Q: The target is a bacterial DUF1428 family protein: MSQYFDAFVIPVPRANLETYKRISKEWGNAHLRHGALYFSDSISDDAKSGKITSFPQAVQLKDDEVIALGWVVYRNKEDRDRISKAVMEDPQLKESMDPSKMPFDGKRMFWGGFESIIGLAGGR

The starting binder is a nanobody: EVQLVESGGGLVQAGGSLGLSCSASGLTFSDYINGWYRQAPGKQREFVARIRLSGSTDYADTVKGRFTISRDNAKNTVYLQMNSLKPEDTAVYYCSSFGYLFEAYWGQGTLVTVSS

How does it sit?

A: With residues numbered sequentially along each chain, rather than by an antibody scheme, CDR3 residues Phe98, Tyr100, Leu101 and Phe102 meet a hydrophobic target surface including Phe8, Trp27, Met102 and Trp111. CDR2 lies against target Met88 and Glu89, and framework Tyr37 and Trp106 cover target Pro99 and Ser100. All structures here are modelled, and every binding outcome is predicted from them, not measured. Each variant is compared with the template, the best design so far.

Q: What does p.Leu53Arg/p.Ser56Arg do in CDR2? Leu53 rests on target Met88, its backbone hydrogen-bonded to Glu89, which Ser56 only grazes.

A: Computed binding holds steady, so the template stays. Arg56 bonds to the backbone of target Glu89, but Arg53 gives up the Met88 packing and approaches the like-charged Lys85. These effects may cancel.

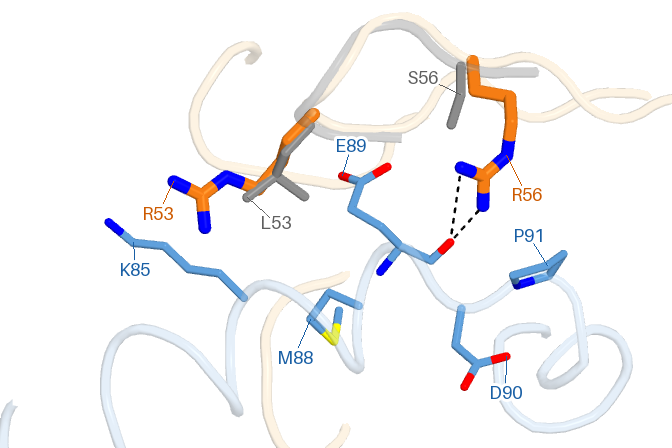
The p.Leu53Arg/p.Ser56Arg site with target Lys85, Met88 and Glu89; close-ups show old side chains in gray, new ones in orange and target residues in blue. In every panel, a dashed line is a polar contact in that particular model; only those that persist from model to model count as bonds in the text.

Q: And p.Ser56Ala alone, where the serine brushes target Glu89?

A: Computed binding hardly moves. Alanine makes the same glancing contact, suggesting the hydroxyl contributes little.

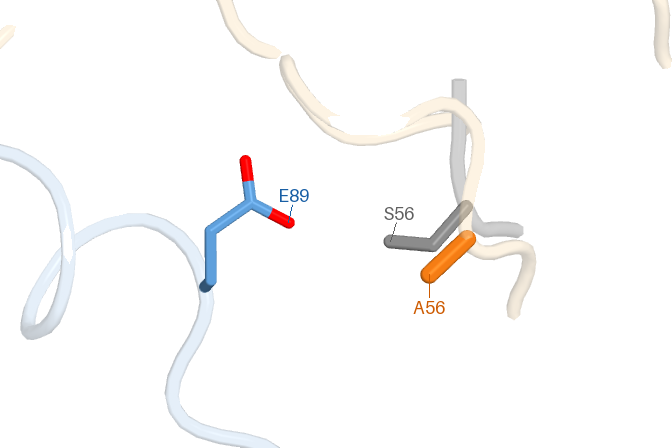
The p.Ser56Ala site with target Glu89.

Q: What about p.Arg52Tyr/p.Leu53Lys? Arg52 bonds to the backbone of target Met88 and lies against Glu89, while Leu53 leans on Met88.

A: Computed binding goes down. Binder Asp58 gains a salt bridge to target Lys94, but both new side chains only skim the target. CDR2's looser hold on that helix may be responsible.

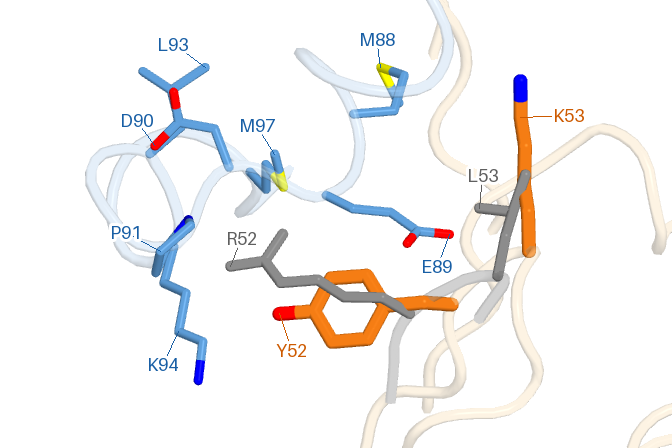
The p.Arg52Tyr/p.Leu53Lys site with target Met88, Glu89, Lys94 and Met97.

Q: Does p.Arg52Glu matter, reversing the charge that touches target Met88 and Glu89?

A: Computed binding is essentially unchanged. Glu52 only grazes target Lys94, and binder Leu53 and Ser54 lose their hydrogen bonds to Glu89. Added CDR3 packing may compensate, and the arginine appears dispensable.

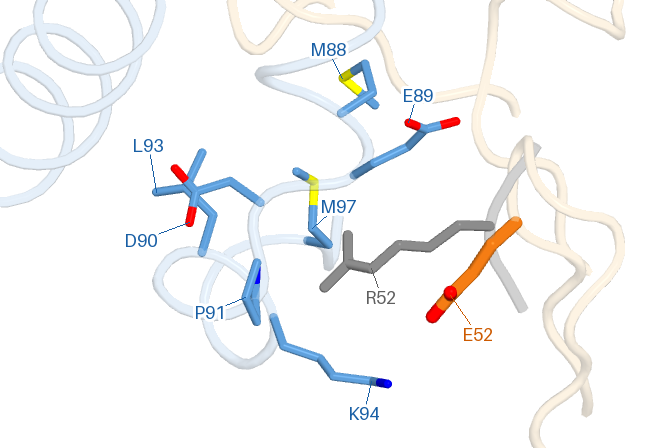
The p.Arg52Glu site with target Met88, Glu89 and Lys94.

Q: How does p.Leu53Tyr/p.Leu101Phe fare? Leu53 contacts target Met88, and Leu101 in CDR3 sits against target Phe8, Trp27 and Trp111.

A: Computed binding goes up, and this becomes the template. Tyr53 covers target Met88 and Glu89, Phe101 adds Asp6 to the leucine's contacts, and binder Arg50 now engages target Met97. The rings probably fill the interface more fully, though their contributions are not separated.

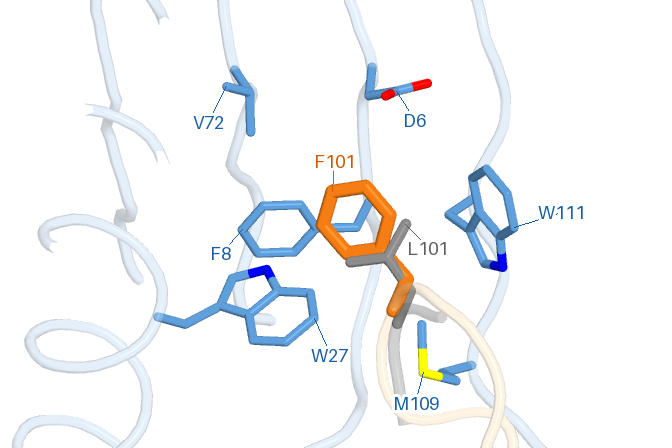
The p.Leu101Phe site with target Asp6, Phe8, Trp27 and Trp111.

Q: What of p.Arg52Tyr/p.Phe102Trp? Arg52 now just rests on target Glu89, while Phe102 nestles among target Ile23, Trp27, Ser96, Met102, Phe104 and Met109.

A: Computed binding rises, and both substitutions enter the template. Trp102 reaches target Phe8, Ile10, Tyr20 and Ser24 while keeping Ile23, Trp27, Met102 and Phe104, so the larger indole plausibly fits this hydrophobic pocket better. Tyr52 lies against target Glu89 and Met97, and binder Asp58 pairs with target Lys94.

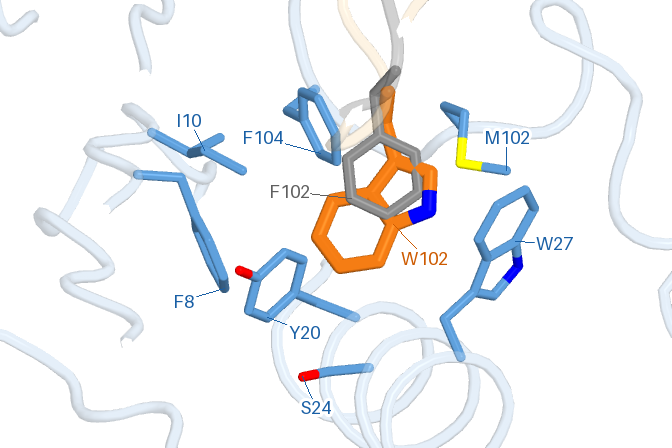
The p.Phe102Trp site with target Phe8, Ile10, Tyr20, Trp27 and Phe104.

Q: Binder Arg50 lies along target Met97 and hydrogen-bonds to its backbone. What happens with p.Arg50Gln?

A: Computed binding goes down sharply. Gln50 scarcely reaches Met97, and binder Tyr52 loses that residue too. Arginine's length and hydrogen-bonding tip probably secure this target loop.

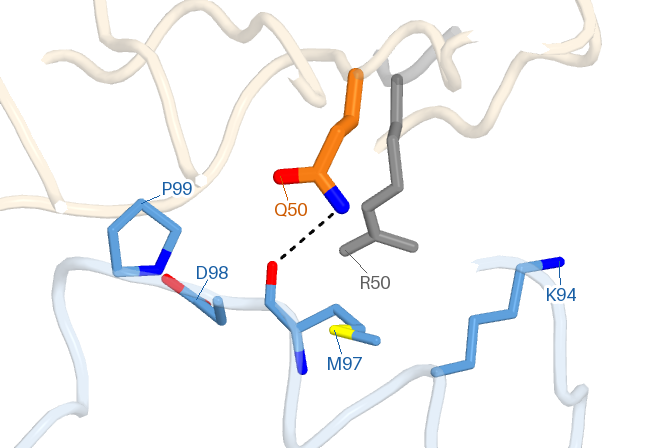
The p.Arg50Gln site with target Met97, Asp98 and Pro99.

Q: And p.Arg50Glu/p.Ser96Ala, changing that Met97 partner along with a CDR3 serine that brushes target Pro99?

A: There is a large drop in computed binding. The pose shifts, Glu50 only grazes target Lys94, and Ala96 makes no lasting contact. Binder Tyr37 also leaves target Asp98 and Pro99. Losing the arginine is the likely cause, given the previous variant.

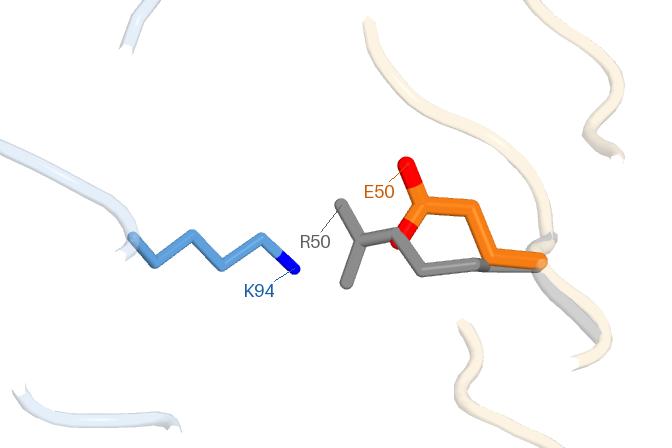
The p.Arg50Glu site with target Lys94, the template overlaid on the variant's pose.

Q: What does p.Phe98Tyr/p.Tyr100Asp do? Phe98 touches target Trp27, Met97, Pro99 and Met102. Tyr100 hydrogen-bonds to target His31 and Tyr74 and contacts Ser84, Met88 and Trp111.

A: Computed binding falls steeply. Tyr98 trades target Trp27 for Met88, Asp100 holds only Trp111, and binder Arg50 releases target Met97. Putting a hydroxyl and a charge into hydrophobic surroundings may be costly, but either substitution could dominate.

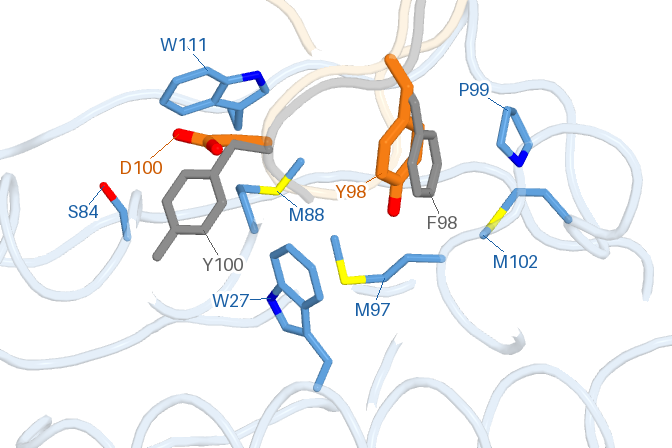
The p.Phe98Tyr/p.Tyr100Asp site with target Trp27, Met88, Met97 and Trp111.

Q: How about p.Ser54Asp/p.Gly99Asn? Ser54 bonds to target Glu89 through side chain and backbone, and Gly99 has only a faint contact with target Met88.

A: Computed binding goes down a long way. Asp54 sets a negative charge beside Glu89, and binder Tyr53 loses its backbone bond there. Repulsion is a plausible cause, although Asn99, still hardly touching Met88, could also strain CDR3.

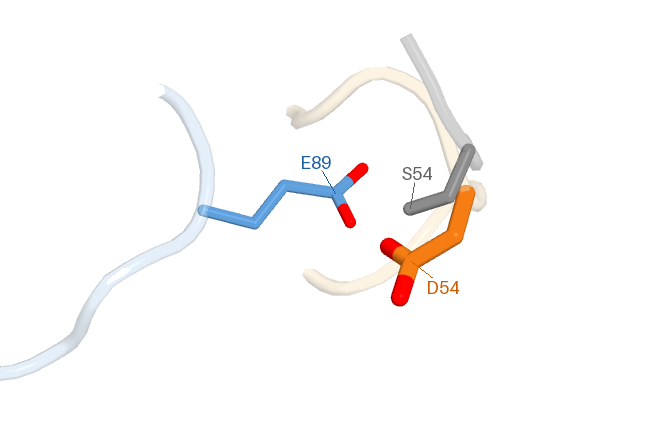
The p.Ser54Asp site with target Glu89.

Q: Tyr52 rests on target Glu89 and Met97, and Asp58 forms a salt bridge with target Lys94. What comes of p.Tyr52Phe/p.Asp58Gln?

A: This variant's computed binding is far lower. Phe52 keeps Glu89 but loses Met97, and neutral Gln58 merely brushes Lys94. Both losses may loosen this edge of the interface.

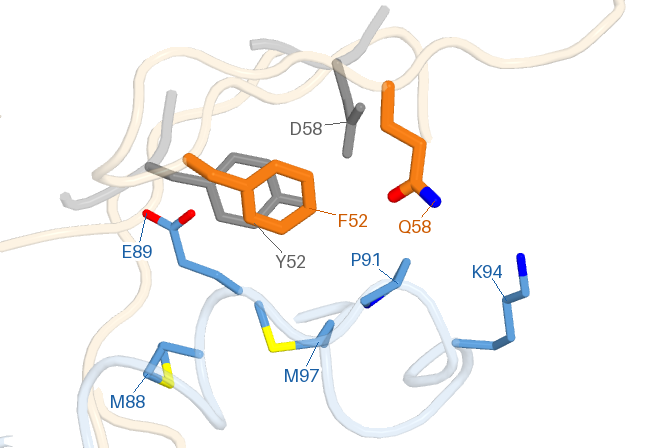
The p.Tyr52Phe/p.Asp58Gln site with target Glu89, Lys94 and Met97.

Q: And p.Arg50Phe/p.Tyr53Gln? Arg50 holds target Met97, while Tyr53 spans target Lys85, Met88 and Glu89.

A: Computed binding drops heavily. Phe50 finds no stable partner, and Gln53 retains only Met88. A phenyl ring cannot supply arginine's hydrogen bond, which may explain much of the loss, so the cost of Gln53 is uncertain.

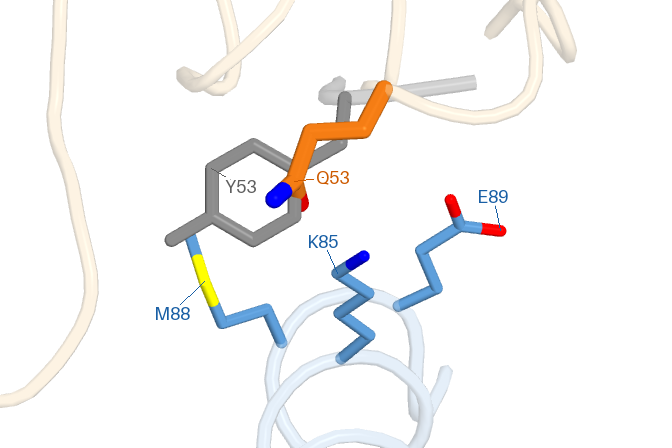
The p.Tyr53Gln site with target Lys85, Met88 and Glu89.

Q: Tyr105, at the end of CDR3, leans on target Lys107. What does p.Tyr105Val do?

A: Computed binding goes down. Val105 has no consistent target contact, probably because it is too short to lie along the lysine's hydrocarbon chain as the ring does.

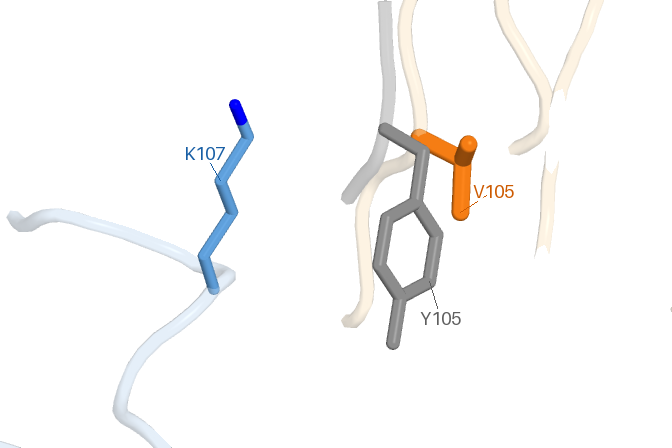
The p.Tyr105Val site with target Lys107.

Q: What about p.Asp58Ala, at the binder's salt bridge to target Lys94?

A: Here computed binding declines. Ala58 loses touch with the target, and binder Tyr52 slips off target Met97. As a lone substitution, this supports a real contribution from the charge pair.

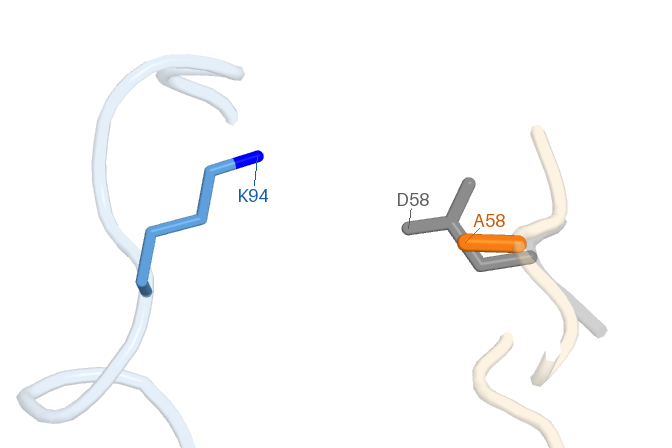
The p.Asp58Ala site with target Lys94.

Q: Phe101 sits against target Asp6, Phe8, Val72 and Trp111. How does p.Phe101Val fare?

A: Computed binding goes down by a wide margin. Val101 keeps Phe8 and Trp111 and adds Met109, but loses Asp6 and Val72. Binder Arg50 also loses its bond to target Met97. A short, beta-branched side chain may underfill the site and unsettle the interface.

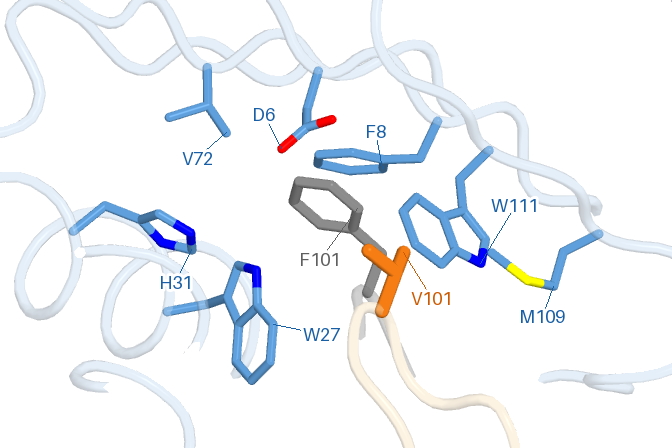
The p.Phe101Val site with target Asp6, Phe8, Val72, Met109 and Trp111.

Q: And p.Phe101Leu, restoring the starting residue against that same patch?

A: Computed binding stays about level, and the template keeps Phe101. Leu101 touches target Phe8 and Trp111, while binder Tyr100 picks up Asp6. Since leucine also misses Val72, that lost contact alone cannot explain valine's result. Sufficient hydrophobic bulk seems to matter more than a ring.

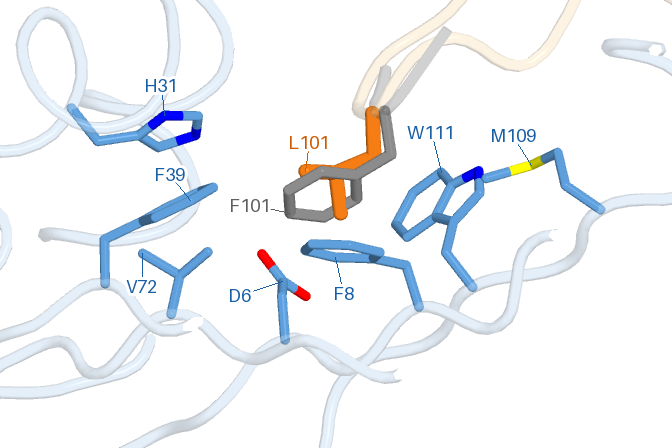
The p.Phe101Leu site with target Asp6, Phe8, Val72 and Trp111.

Q: What about p.Phe101Leu/p.Trp102Phe, which also changes the indole lying between target Phe8, Tyr20, Trp27 and Phe104?

A: A large fall in computed binding follows. Leu101 touches target Asp6, Phe8 and Trp111, while Phe102 stays in the pocket but no longer reaches Phe8, Tyr20 or Ser24. Because leucine alone is tolerated, the loss points to position 102, where tryptophan probably fills space that phenylalanine leaves empty.

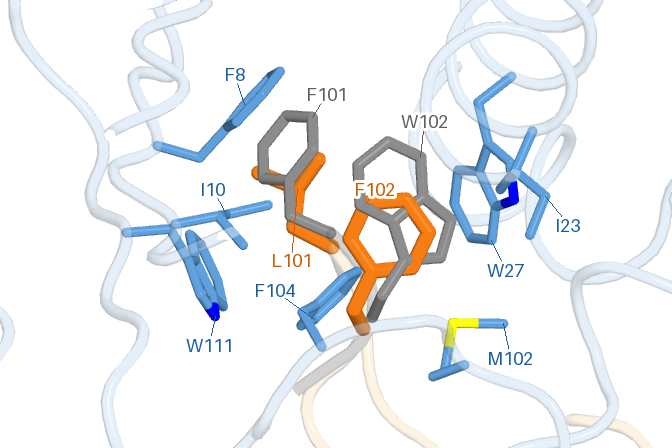
The p.Phe101Leu/p.Trp102Phe site with target Phe8, Ile10, Trp27, Phe104 and Trp111.

Q: What does p.Tyr100Pro do? The tyrosine bonds to target His31 and Tyr74 and touches Ser84, Met88 and Trp111.

A: Computed binding goes up, making this the template. Pro100 contacts only Trp111, which binder Glu103 now also touches, and binder Ser54 loses its side-chain bond to target Glu89. The contacts do not explain the gain. Proline may hold CDR3 in a suitable shape without introducing a charge, as aspartate does.

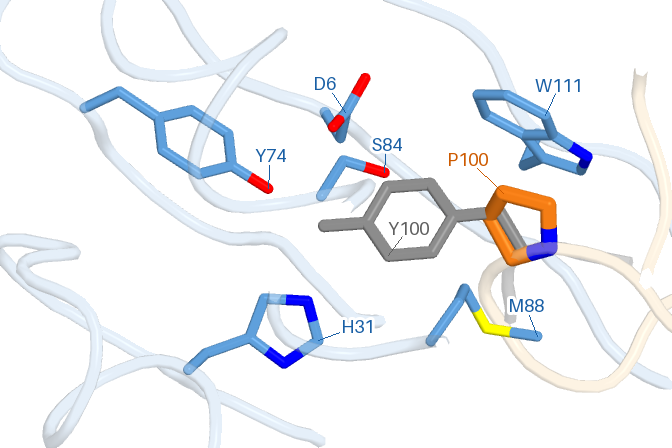
The p.Tyr100Pro site with target His31, Tyr74, Met88 and Trp111.

Q: Which design is best overall?

A: That last template, carrying p.Arg52Tyr/p.Leu53Tyr/p.Tyr100Pro/p.Leu101Phe/p.Phe102Trp. Its computed binding is far above the starting design's, and its interface is predicted with confidence.

Its sequence is: EVQLVESGGGLVQAGGSLGLSCSASGLTFSDYINGWYRQAPGKQREFVARIYYSGSTDYADTVKGRFTISRDNAKNTVYLQMNSLKPEDTAVYYCSSFGPFWEAYWGQGTLVTVSS

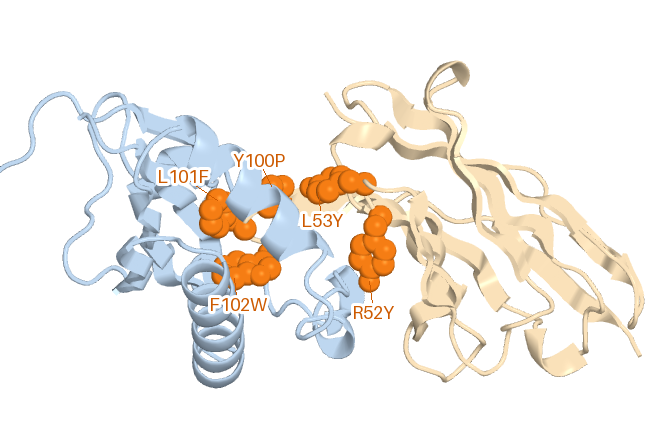
The final complex, with the target in pale blue, the binder in pale orange and side chains differing from the start as orange spheres.

Q: What does this target want from a binder?

A: The predictions favor a hydrophobic CDR3, with tryptophan at 102 filling the pocket around target Tyr20, Trp27 and Phe104. They favor phenylalanine or leucine at 101 and proline at 100, both beside target Trp111, and tyrosine at 105 against target Lys107.

In CDR2, they favor arginine at 50 for the backbone of target Met97 and aspartate at 58 for target Lys94. Tyrosines at 52 and 53 suit the surface around target Glu89, though neither is tested alone, and position 56 looks permissive.

They disfavor replacing Arg50, removing Asp58's charge, valine at 101 or 105, and phenylalanine at 102. With less certainty, since the evidence comes from paired substitutions, they also argue against acidic residues at binder positions 54 and 100.